Client: The target is the bacterial IS66 family insertion sequence element accessory protein TnpB: MFNFSSSLRIYLCVDPTDMRKAFNGLYAIAKHQLDLNPMDGSLFLFANRRRDRVKLLYWDGTGFWVLAMRLEKGTFWWPGRTEANHTKWS

The starting design is an antibody Fv: VH: EVQLQQSGTVLARPGASVKMSCEASGYTSILAYAHWVKQRPGQGLEWIGAIFPVTGTTSYIQKFKGKAKLTAVTSTTSVYMELSSLTNEDSAVYYCTLGGLTGQIDYWGQGTLVTVSA VL: EIVLTQSPVTLSVTPGDSVSLSCRASRDISYKLHWFQQTSHESPRLLIKYVDTLESGIPSRFSGSGSGTDFTLSINSVETEDFGMYFCQQNDDMTATFGGGTKLEIK

Folding the sequences together gives this model.
């Protein structure tokens, strides 16, 4: 079972992400689009436009993990649109 | 075992505000939505809104925008709802609920009774 | 905003009867409809998620069907513990609105 620290920072990328992206692609989004540090132990969440697939990017101090999940039913509630420019960053 | 412990009964006057709390225990994922649901005596269930505690992002039904305000403190696994400008129509039981990232409601608190009277 | 209309408002039956409860959505919500039960003054509990998937521990006499805008909860051979309120609920639109409820009561 994956156990994350209670002090874990989590960031959601509001804009849809191409689910073909993996380690380097997701790193580039976190670093260059979100202007965040992909290697500071934060968890980064990315979803496709249909909101039925998610990938997580996580640096554990030694390497990157990419965890992928496909919903068999339902879609993710993804934070978004209103005054929600802040959800990109936190 | 997941438990949602809600704050106690509130007696308030019209025009006042009330802030109630909900504390989760036994829930190990920080990736969850907390939802609040209103039920007046003898009436059905009304969804108020939800908060994603990790980011503080909220979603409300239009009726409750400006009436309800949801906040969260992830370090204590607590979520809060504040109701403002109370009227008799706000007298109800308010349930705190939890569910995963699909917005499914899985767990319910015991409810907080709010009574608004002059 | 999505409105769910439940019918009938009240259903009076004798234990052993089979019943169907209706839920109609104001627009297509695909399969994103769920059913809750509330007995007495206790908190509601989830019976069925995504139209037809029973929650763990829910008796097989409960079943669900439908899609799009029209959904049905069926109870085959009602038992005394089944009397109470039944609510449908949707989660398609970043909202989790409920129907008005159907009261299942003993005749």
């Amino acid at each position: 079972m994956f156990n994350f620290s209670s002090s874990l920072r989590i960031y959601l990328c509001v804009d849809p992400t191409d689910m073909r992206k993996a380690f380097n692609g997701l790193y580039a989004i976190a670093k260059h689009q979100l202007d965040l540090n992909p290697m500071d132990g934060s968890l980064f969440l990315f979803a496709n436009r249909r909101r039925d697939r998610v990938k997580l990017l996580y640096w554990d101090g030694t390497g990157f993990w990419v965890l992928a999940m496909r919903l068999e039913k339902g879609t993710f509630w993804w934070p978004g649109r209103t005054e929600a420019n802040h959800t990109k960053w936190s | 075992e997941v438990q949602l412990q809600q704050s106690g009964t509130v007696l308030a006057r019209p025009g006042a505000s009330v802030k109630m709390s909900c504390e989760a225990s036994g829930y190990t994922s920080i990736l969850a939505y907390a939802h609040w649901v209103k039920q007046r005596p003898g009436q059905g269930l009304e969804w108020i809104g939800a908060i994603f505690p990790v980011t503080g992002t909220t979603s409300y039904i239009q009726k409750f925008k400006g009436k309800a305000k949801l906040t969260a403190v992830t370090s204590t696994t607590s979520v809060y709802m504040e109701l403002s400008s109370l009227t008799n129509e706000d007298s109800a039981v308010y349930y705190c609920t939890l569910g995963g990232l699909t917005g499914q409601i899985d767990y319910w608190g015991q409810g907080t009774l709010v009574t608004v009277s002059a | 905003e999505i409105v769910l209309t439940q019918s009938p408002v009240t259903l009076s039956v004798t234990p052993g009867d089979s019943v169907s409860l209706s839920c109609r959505a104001s627009r297509d919500i695909s399969y994103k409809l769920h059913w809750f039960q509330q007995t007495s003054h206790e908190s509601p509990r989830l019976l069925i998620k995504y139209v037809d998937t029973l929650e763990s521990g829910i008796p097989s006499r409960f079943s669900g069907s439908g899609s799009g805008t029209d959904f049905t909860l069926s109870i085959n051979s009602v038992e005394t513990e089944d009397f109470g309120m039944y609510f449908c609920q949707q989660n398609d639109d970043m909202t989790a609105t409920f129907g008005g409820g159907t009261k299942l009561e003993i005749k």

Consultant: All the structures here, and every judgment of whether binding rises, falls or holds, are computed rather than measured.

Client: Numbering each chain sequentially, does light K32Y + M94N undermine what the starting design does well?

Consultant: Yes, it is predicted to undermine it badly. Light K32 lies against target G74 and T75 and hydrogen-bonds to T75, while light M94 rests on target W77. The variant cannot be placed reliably on the target. A bulky ring may fit poorly at 32, and polar asparagine may cover tryptophan poorly, but the two effects cannot be separated.

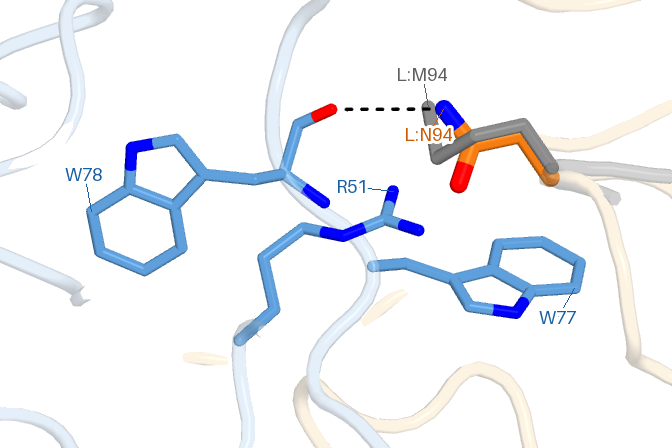
Light M94N near target R51, W77 and W78, with the old side chain gray, the new one orange and target residues blue. Each close-up shows one of several predicted models, with close polar atoms joined by dashes; the text follows the consensus of the predictions, so the two can differ.

Client: Would heavy L101F disrupt binding?

Consultant: No, predicted binding looks undisturbed. In CDR-H3, heavy L101 touches target F76 and forms a backbone-to-backbone hydrogen bond with W77. Phenylalanine keeps both and also reaches target L12 and W78. However, light Y31 loses its contact with target K73 and its bond to the G74 backbone. Gains and losses may cancel, and the starting design stays.

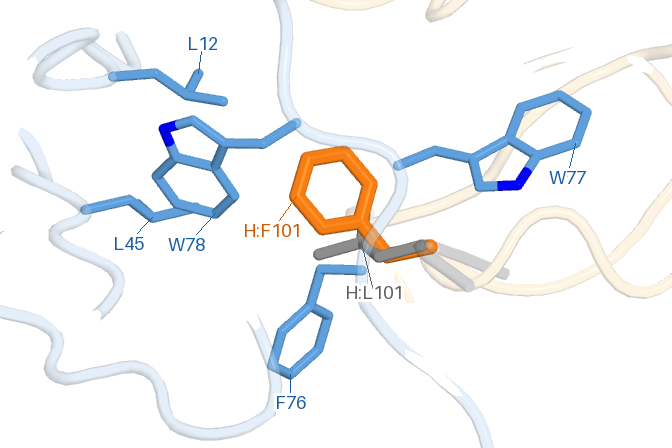
Heavy L101F with target L12, F76, W77 and W78.

Client: Predict the consequence of heavy L31T + light K32T for target engagement.

Consultant: Probably weaker engagement. Heavy L31, in CDR-H1, makes a hydrophobic contact with L45 on a target strand, and light K32 holds target T75. Threonine is shorter than either and may fall short at both places. With no dependable binding geometry for this variant, that remains an inference.

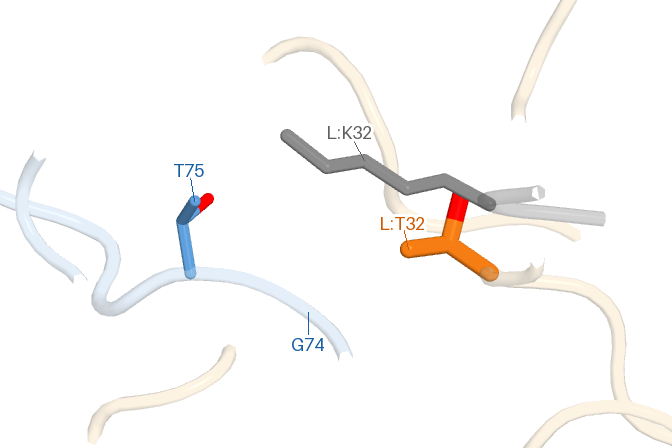
Light K32T with target G74 and T75.

Client: Would heavy T57W make a stronger or a weaker candidate?

Consultant: Much stronger, the predictions suggest. Heavy T57, in CDR-H2, only grazes target P79 and T87, whereas tryptophan settles against P79. A broad aromatic face suits a proline ring, which probably explains the gain, even though heavy F52 loses touch with target L12. This becomes the best design so far.

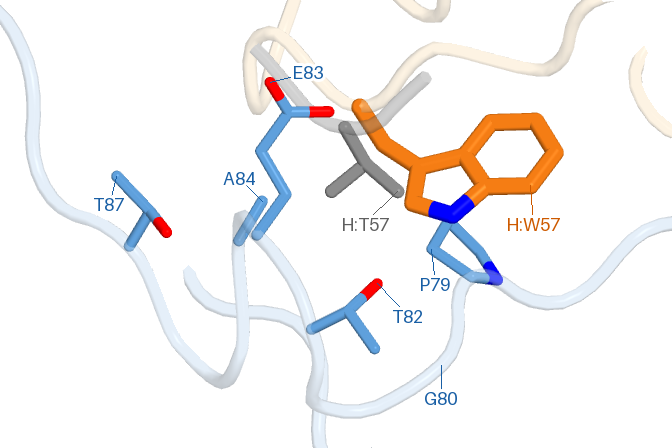
Heavy T57W with target P79, G80, T82 and T87.

Client: Will heavy P53L + T102Q let the binder engage the target more strongly?

Consultant: No, less strongly in the prediction. Heavy T102 sits against target L71 and T75, and its backbone bonds to W77. Glutamine keeps L71 and that bond but loses T75. Light Y31 also loses target K73, though heavy F52 regains L12. Neither residue at heavy 53 has a lasting target contact, but removing proline could loosen CDR-H2, so either mutation may be responsible.

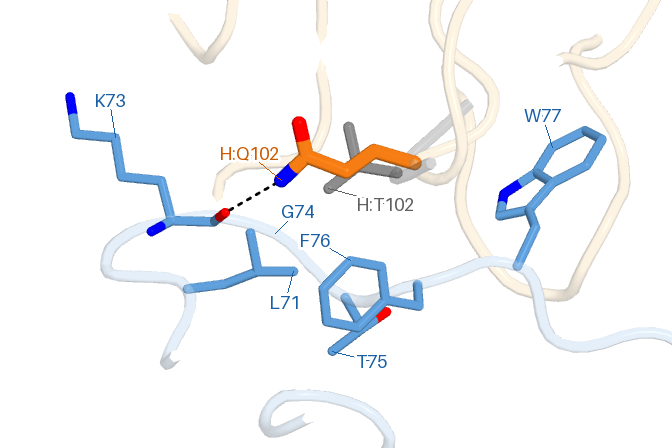
Heavy T102Q with target L71, T75 and W77.

Client: Does heavy W57P improve complementarity at the interface?

Consultant: No, modelled binding worsens sharply. Tryptophan covers target P79, while proline makes no consistent contact with the target and may also constrain the binder's backbone. This single mutation supports the value of a large side chain here, and heavy W57 stays.

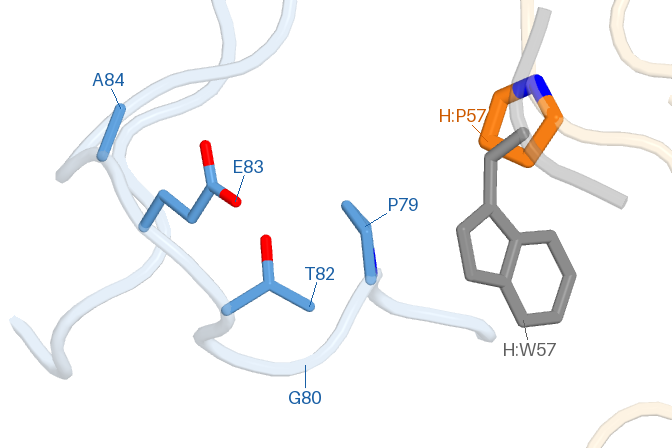
Heavy W57P with target P79, G80 and T82.

Client: Does heavy I30R + light T95I undermine the best design so far?

Consultant: No, it is predicted to build on it. Heavy I30 touches only target I10. Arginine keeps that contact, adds S6, and hydrogen-bonds to the backbones of target S6 and L8. Its long stem can lie along hydrophobic surface while its tip donates bonds to an exposed loop. Light 95 just brushes target W77 before and after, and light A96 loses its W77 contact. Arginine is the likelier contributor, though it is not tested alone. Both mutations are carried forward.

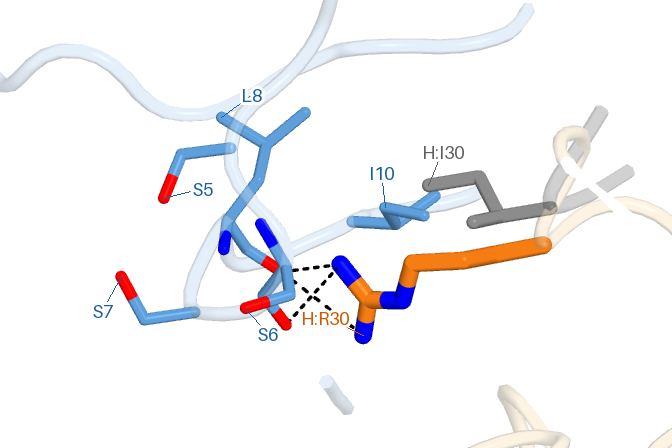
Heavy I30R with target S6, L8 and I10.

Client: Would heavy F52Y + G56S disrupt binding?

Consultant: Yes, binding is predicted to suffer. In the best design so far, heavy F52 touches target L12 and P79, but tyrosine keeps only P79. Serine at heavy 56 gives up glycine's faint contact with target T82, and heavy R30 and V54 both lose target I10. The added hydroxyl may suit this hydrophobic patch poorly, or replacing glycine may reshape the loop.

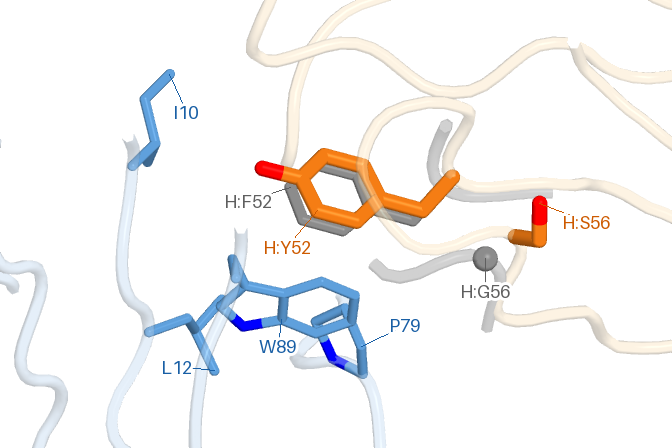
Heavy F52Y + G56S with target I10, L12, P79 and W89.

Client: What is the likely consequence of heavy Y33F + L101P?

Consultant: Probably weaker engagement. Heavy Y33 touches target W77 and P79 and hydrogen-bonds to the W77 backbone. Phenylalanine, lacking the hydroxyl, keeps only the contact with W77. Proline at heavy 101 preserves leucine's F76 contact and backbone bond. Elsewhere, heavy L31 loses target I10, and heavy R30 gains a bond to the target S5 backbone. The missing hydroxyl is a plausible cause, although proline's stiffness could also matter.

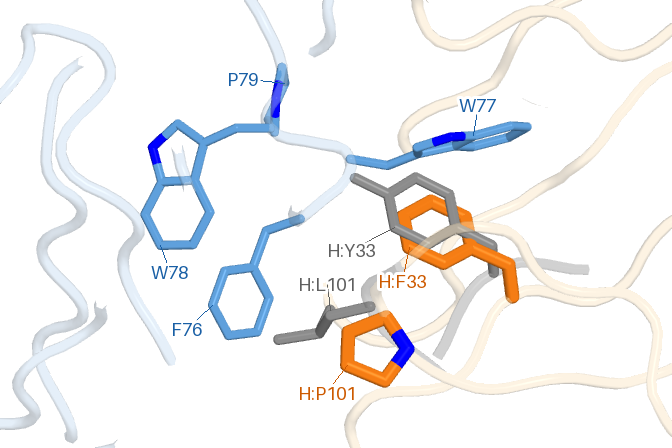
Heavy Y33F + L101P with target F76, W77 and P79.

Client: Would heavy T55E + light K32S be a stronger or a weaker candidate?

Consultant: Weaker, it seems from the modelling. Heavy T55 only skims target P79 and T82. Glutamate reaches target L12, but brings a charge to a hydrophobic residue. Serine at light 32 loses lysine's contacts with target G74 and T75, including the hydrogen bond. The binder shifts on the target, with heavy R30 losing I10 and heavy W57 losing G80. Either mutation could drive this.

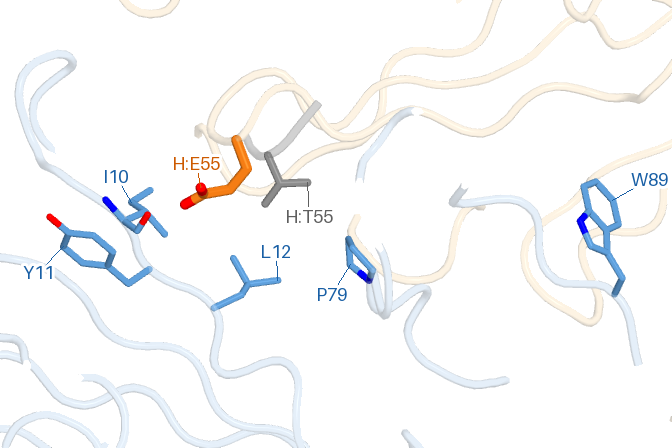
Heavy T55E with target I10, L12 and P79.

Client: Will heavy R30S + F52E let the binder engage more strongly?

Consultant: No, far less strongly by prediction, and no trustworthy bound arrangement emerges. Serine is probably too short to reproduce heavy R30's bonds to the target S6 and L8 backbones. Glutamate puts a charge where heavy F52's ring meets target L12 and P79. Both look costly, but their shares are unknown.

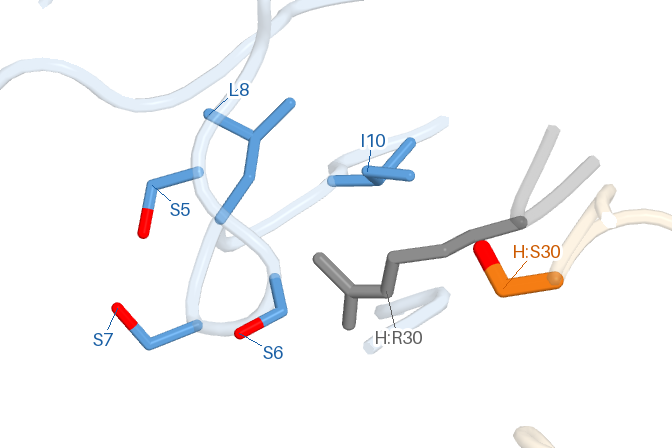
Heavy R30S with target S6, L8 and I10.

Client: Does heavy W57V + L101I improve complementarity?

Consultant: No, computed binding worsens greatly. Heavy W57 now spans target P79, G80 and T82, whereas valine reaches only P79. Isoleucine at heavy 101 keeps leucine's contacts. Heavy R30 and L31 lose target I10, and L31 also loses L45. A new salt bridge from light D93 to target R51 and a bond from heavy R30 to the target S5 backbone do not compensate. The smaller residue at 57 is the likelier cause, consistent with threonine and proline there.

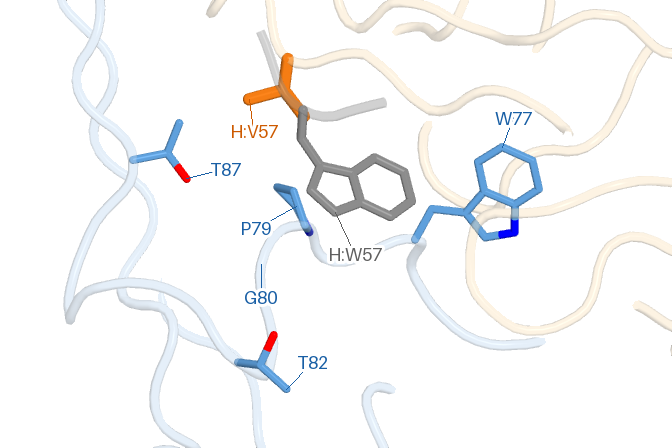
Heavy W57V with target P79, G80 and T82.

Client: Does heavy Y33V undermine what the best design so far does well?

Consultant: Yes, the prediction is that it does. Valine loses tyrosine's contacts with target W77 and P79 and its bond to the W77 backbone. Heavy W57 picks up target W77 but lets go of G80. Since this mutation stands alone, it shows that tyrosine is favored here, probably for both its reach and its hydroxyl.

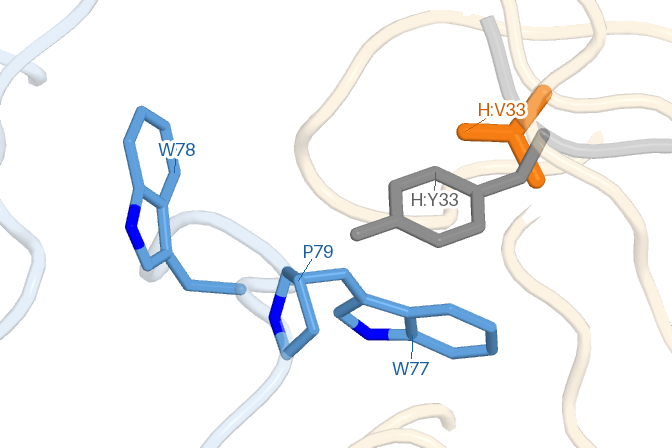
Heavy Y33V with target W77, W78 and P79.

Client: Would heavy Y33P + T102R disrupt binding?

Consultant: Yes, severe disruption is predicted. Proline at heavy 33 still touches target W77 but loses P79 and the hydrogen bond. Arginine at heavy 102 keeps threonine's contacts and adds a bond to the target K73 backbone. Heavy F52 gains target W77 and W78, but heavy R30 loses its bond to target L8, and both R30 and heavy V54 lose I10. Losing tyrosine fits the earlier declines, though arginine may contribute.

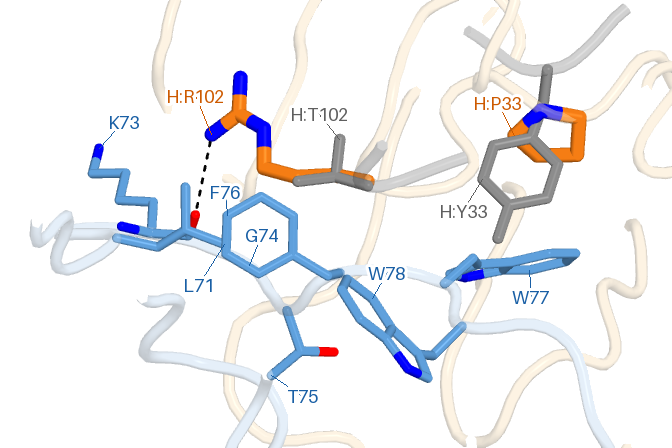
Heavy T102R + Y33P with target L71, K73, T75 and W77.

Client: Predict the effect of heavy Q104T on engagement.

Consultant: Probably no change. Neither glutamine nor threonine at this CDR-H3 position stays in contact with the target. Heavy Y33 loses target P79, apparently at little cost. The best design so far keeps its glutamine.

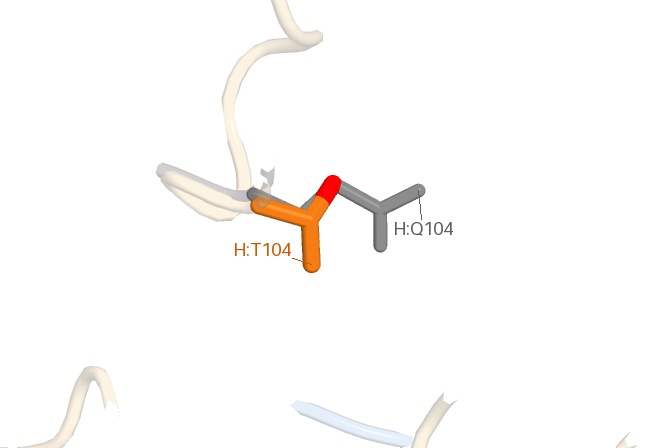
Heavy Q104T, with no target residue close enough to be drawn.

Client: Would heavy V54A + T55L be a stronger or a weaker candidate?

Consultant: Stronger, going by the predictions. Alanine at heavy 54 reduces valine's contact with target I10 to a graze. Leucine at heavy 55, where threonine hardly reaches the target, nestles against I10, L12, W89 and S90. Heavy W57 also gains target W89, while heavy L31 loses I10 and heavy Y33 and F52 lose P79. Leucine plausibly fills a hydrophobic patch, perhaps with alanine making room, but neither is tested alone. Both are carried forward.

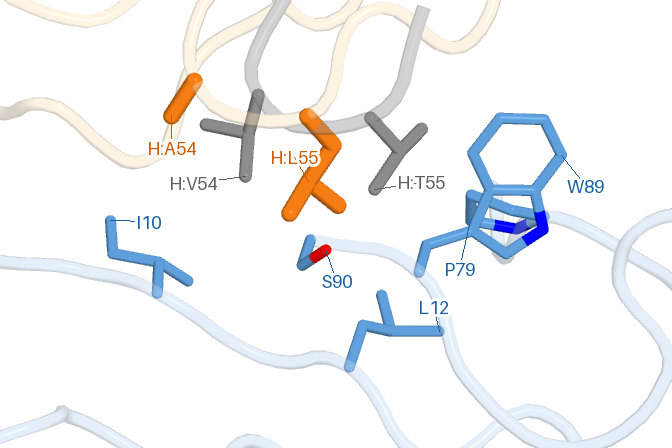
Heavy T55L + V54A with target I10, L12, W89 and S90.

Client: Will heavy H35P + G103N let the binder engage more strongly?

Consultant: No, it is expected to engage far less strongly. Heavy H35 lies against target W77, and heavy G103 just brushes it. The variant has no convincing placement on the target. Proline could distort the strand carrying position 35, and asparagine could crowd the space around W77, but both explanations are conjecture.

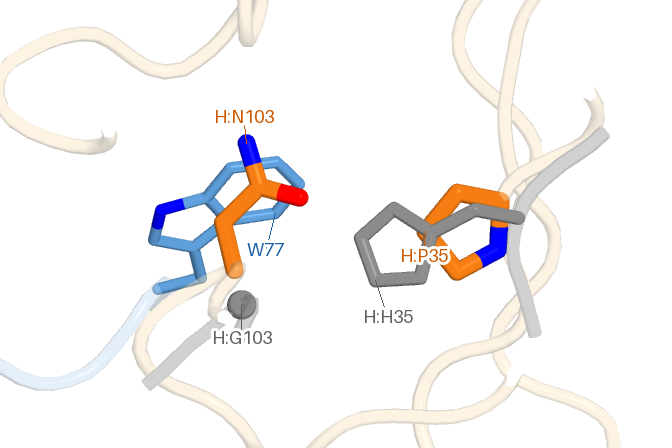
Heavy H35P + G103N, laid onto the earlier design's pose, with target W77.

Client: Which design comes out best overall?

Consultant: The one carrying heavy I30R + V54A + T55L + T57W and light T95I. It is predicted to bind far better than the starting design, with a confidently modelled interface. Its sequence is: VH: EVQLQQSGTVLARPGASVKMSCEASGYTSRLAYAHWVKQRPGQGLEWIGAIFPALGWTSYIQKFKGKAKLTAVTSTTSVYMELSSLTNEDSAVYYCTLGGLTGQIDYWGQGTLVTVSA VL: EIVLTQSPVTLSVTPGDSVSLSCRASRDISYKLHWFQQTSHESPRLLIKYVDTLESGIPSRFSGSGSGTDFTLSINSVETEDFGMYFCQQNDDMIATFGGGTKLEIK

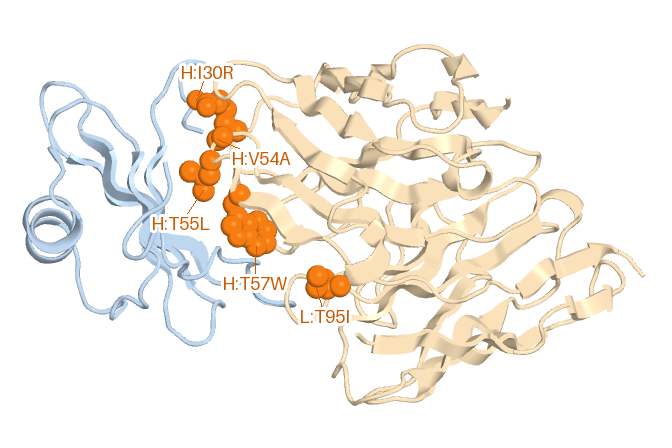
The whole final complex, with the target pale blue, the binder pale orange and side chains that differ from the start as orange spheres.

Client: What does this target want from a binder?

Consultant: The predictions favor enclosing target W77 with heavy Y33, H35 and W47 and light N91 and M94, supported by backbone hydrogen bonds from heavy L101 and T102. Position 33 prefers tyrosine, while 101 also accepts phenylalanine. The neighboring target loop, K73 to T75, suits the light chain's aromatic Y31 and Y50, hydrogen-bonding K32 and T53, and acidic D52, which pairs with K73.

The predicted gains lie around that core. They favor a large aromatic at heavy 57 over target P79, most clearly of all. With less certainty, they favor leucine at heavy 55 beside a small residue at 54, facing target I10, L12 and W89, and arginine at heavy 30 to reach the target S6 and L8 backbones. Heavy L31 supplies hydrophobic contact with target L45.

They argue against shrinking heavy 33 or 57. From paired mutations only, they also caution against replacing light K32, putting acids at heavy 52 or 55, and altering heavy H35 and G103 beside target W77.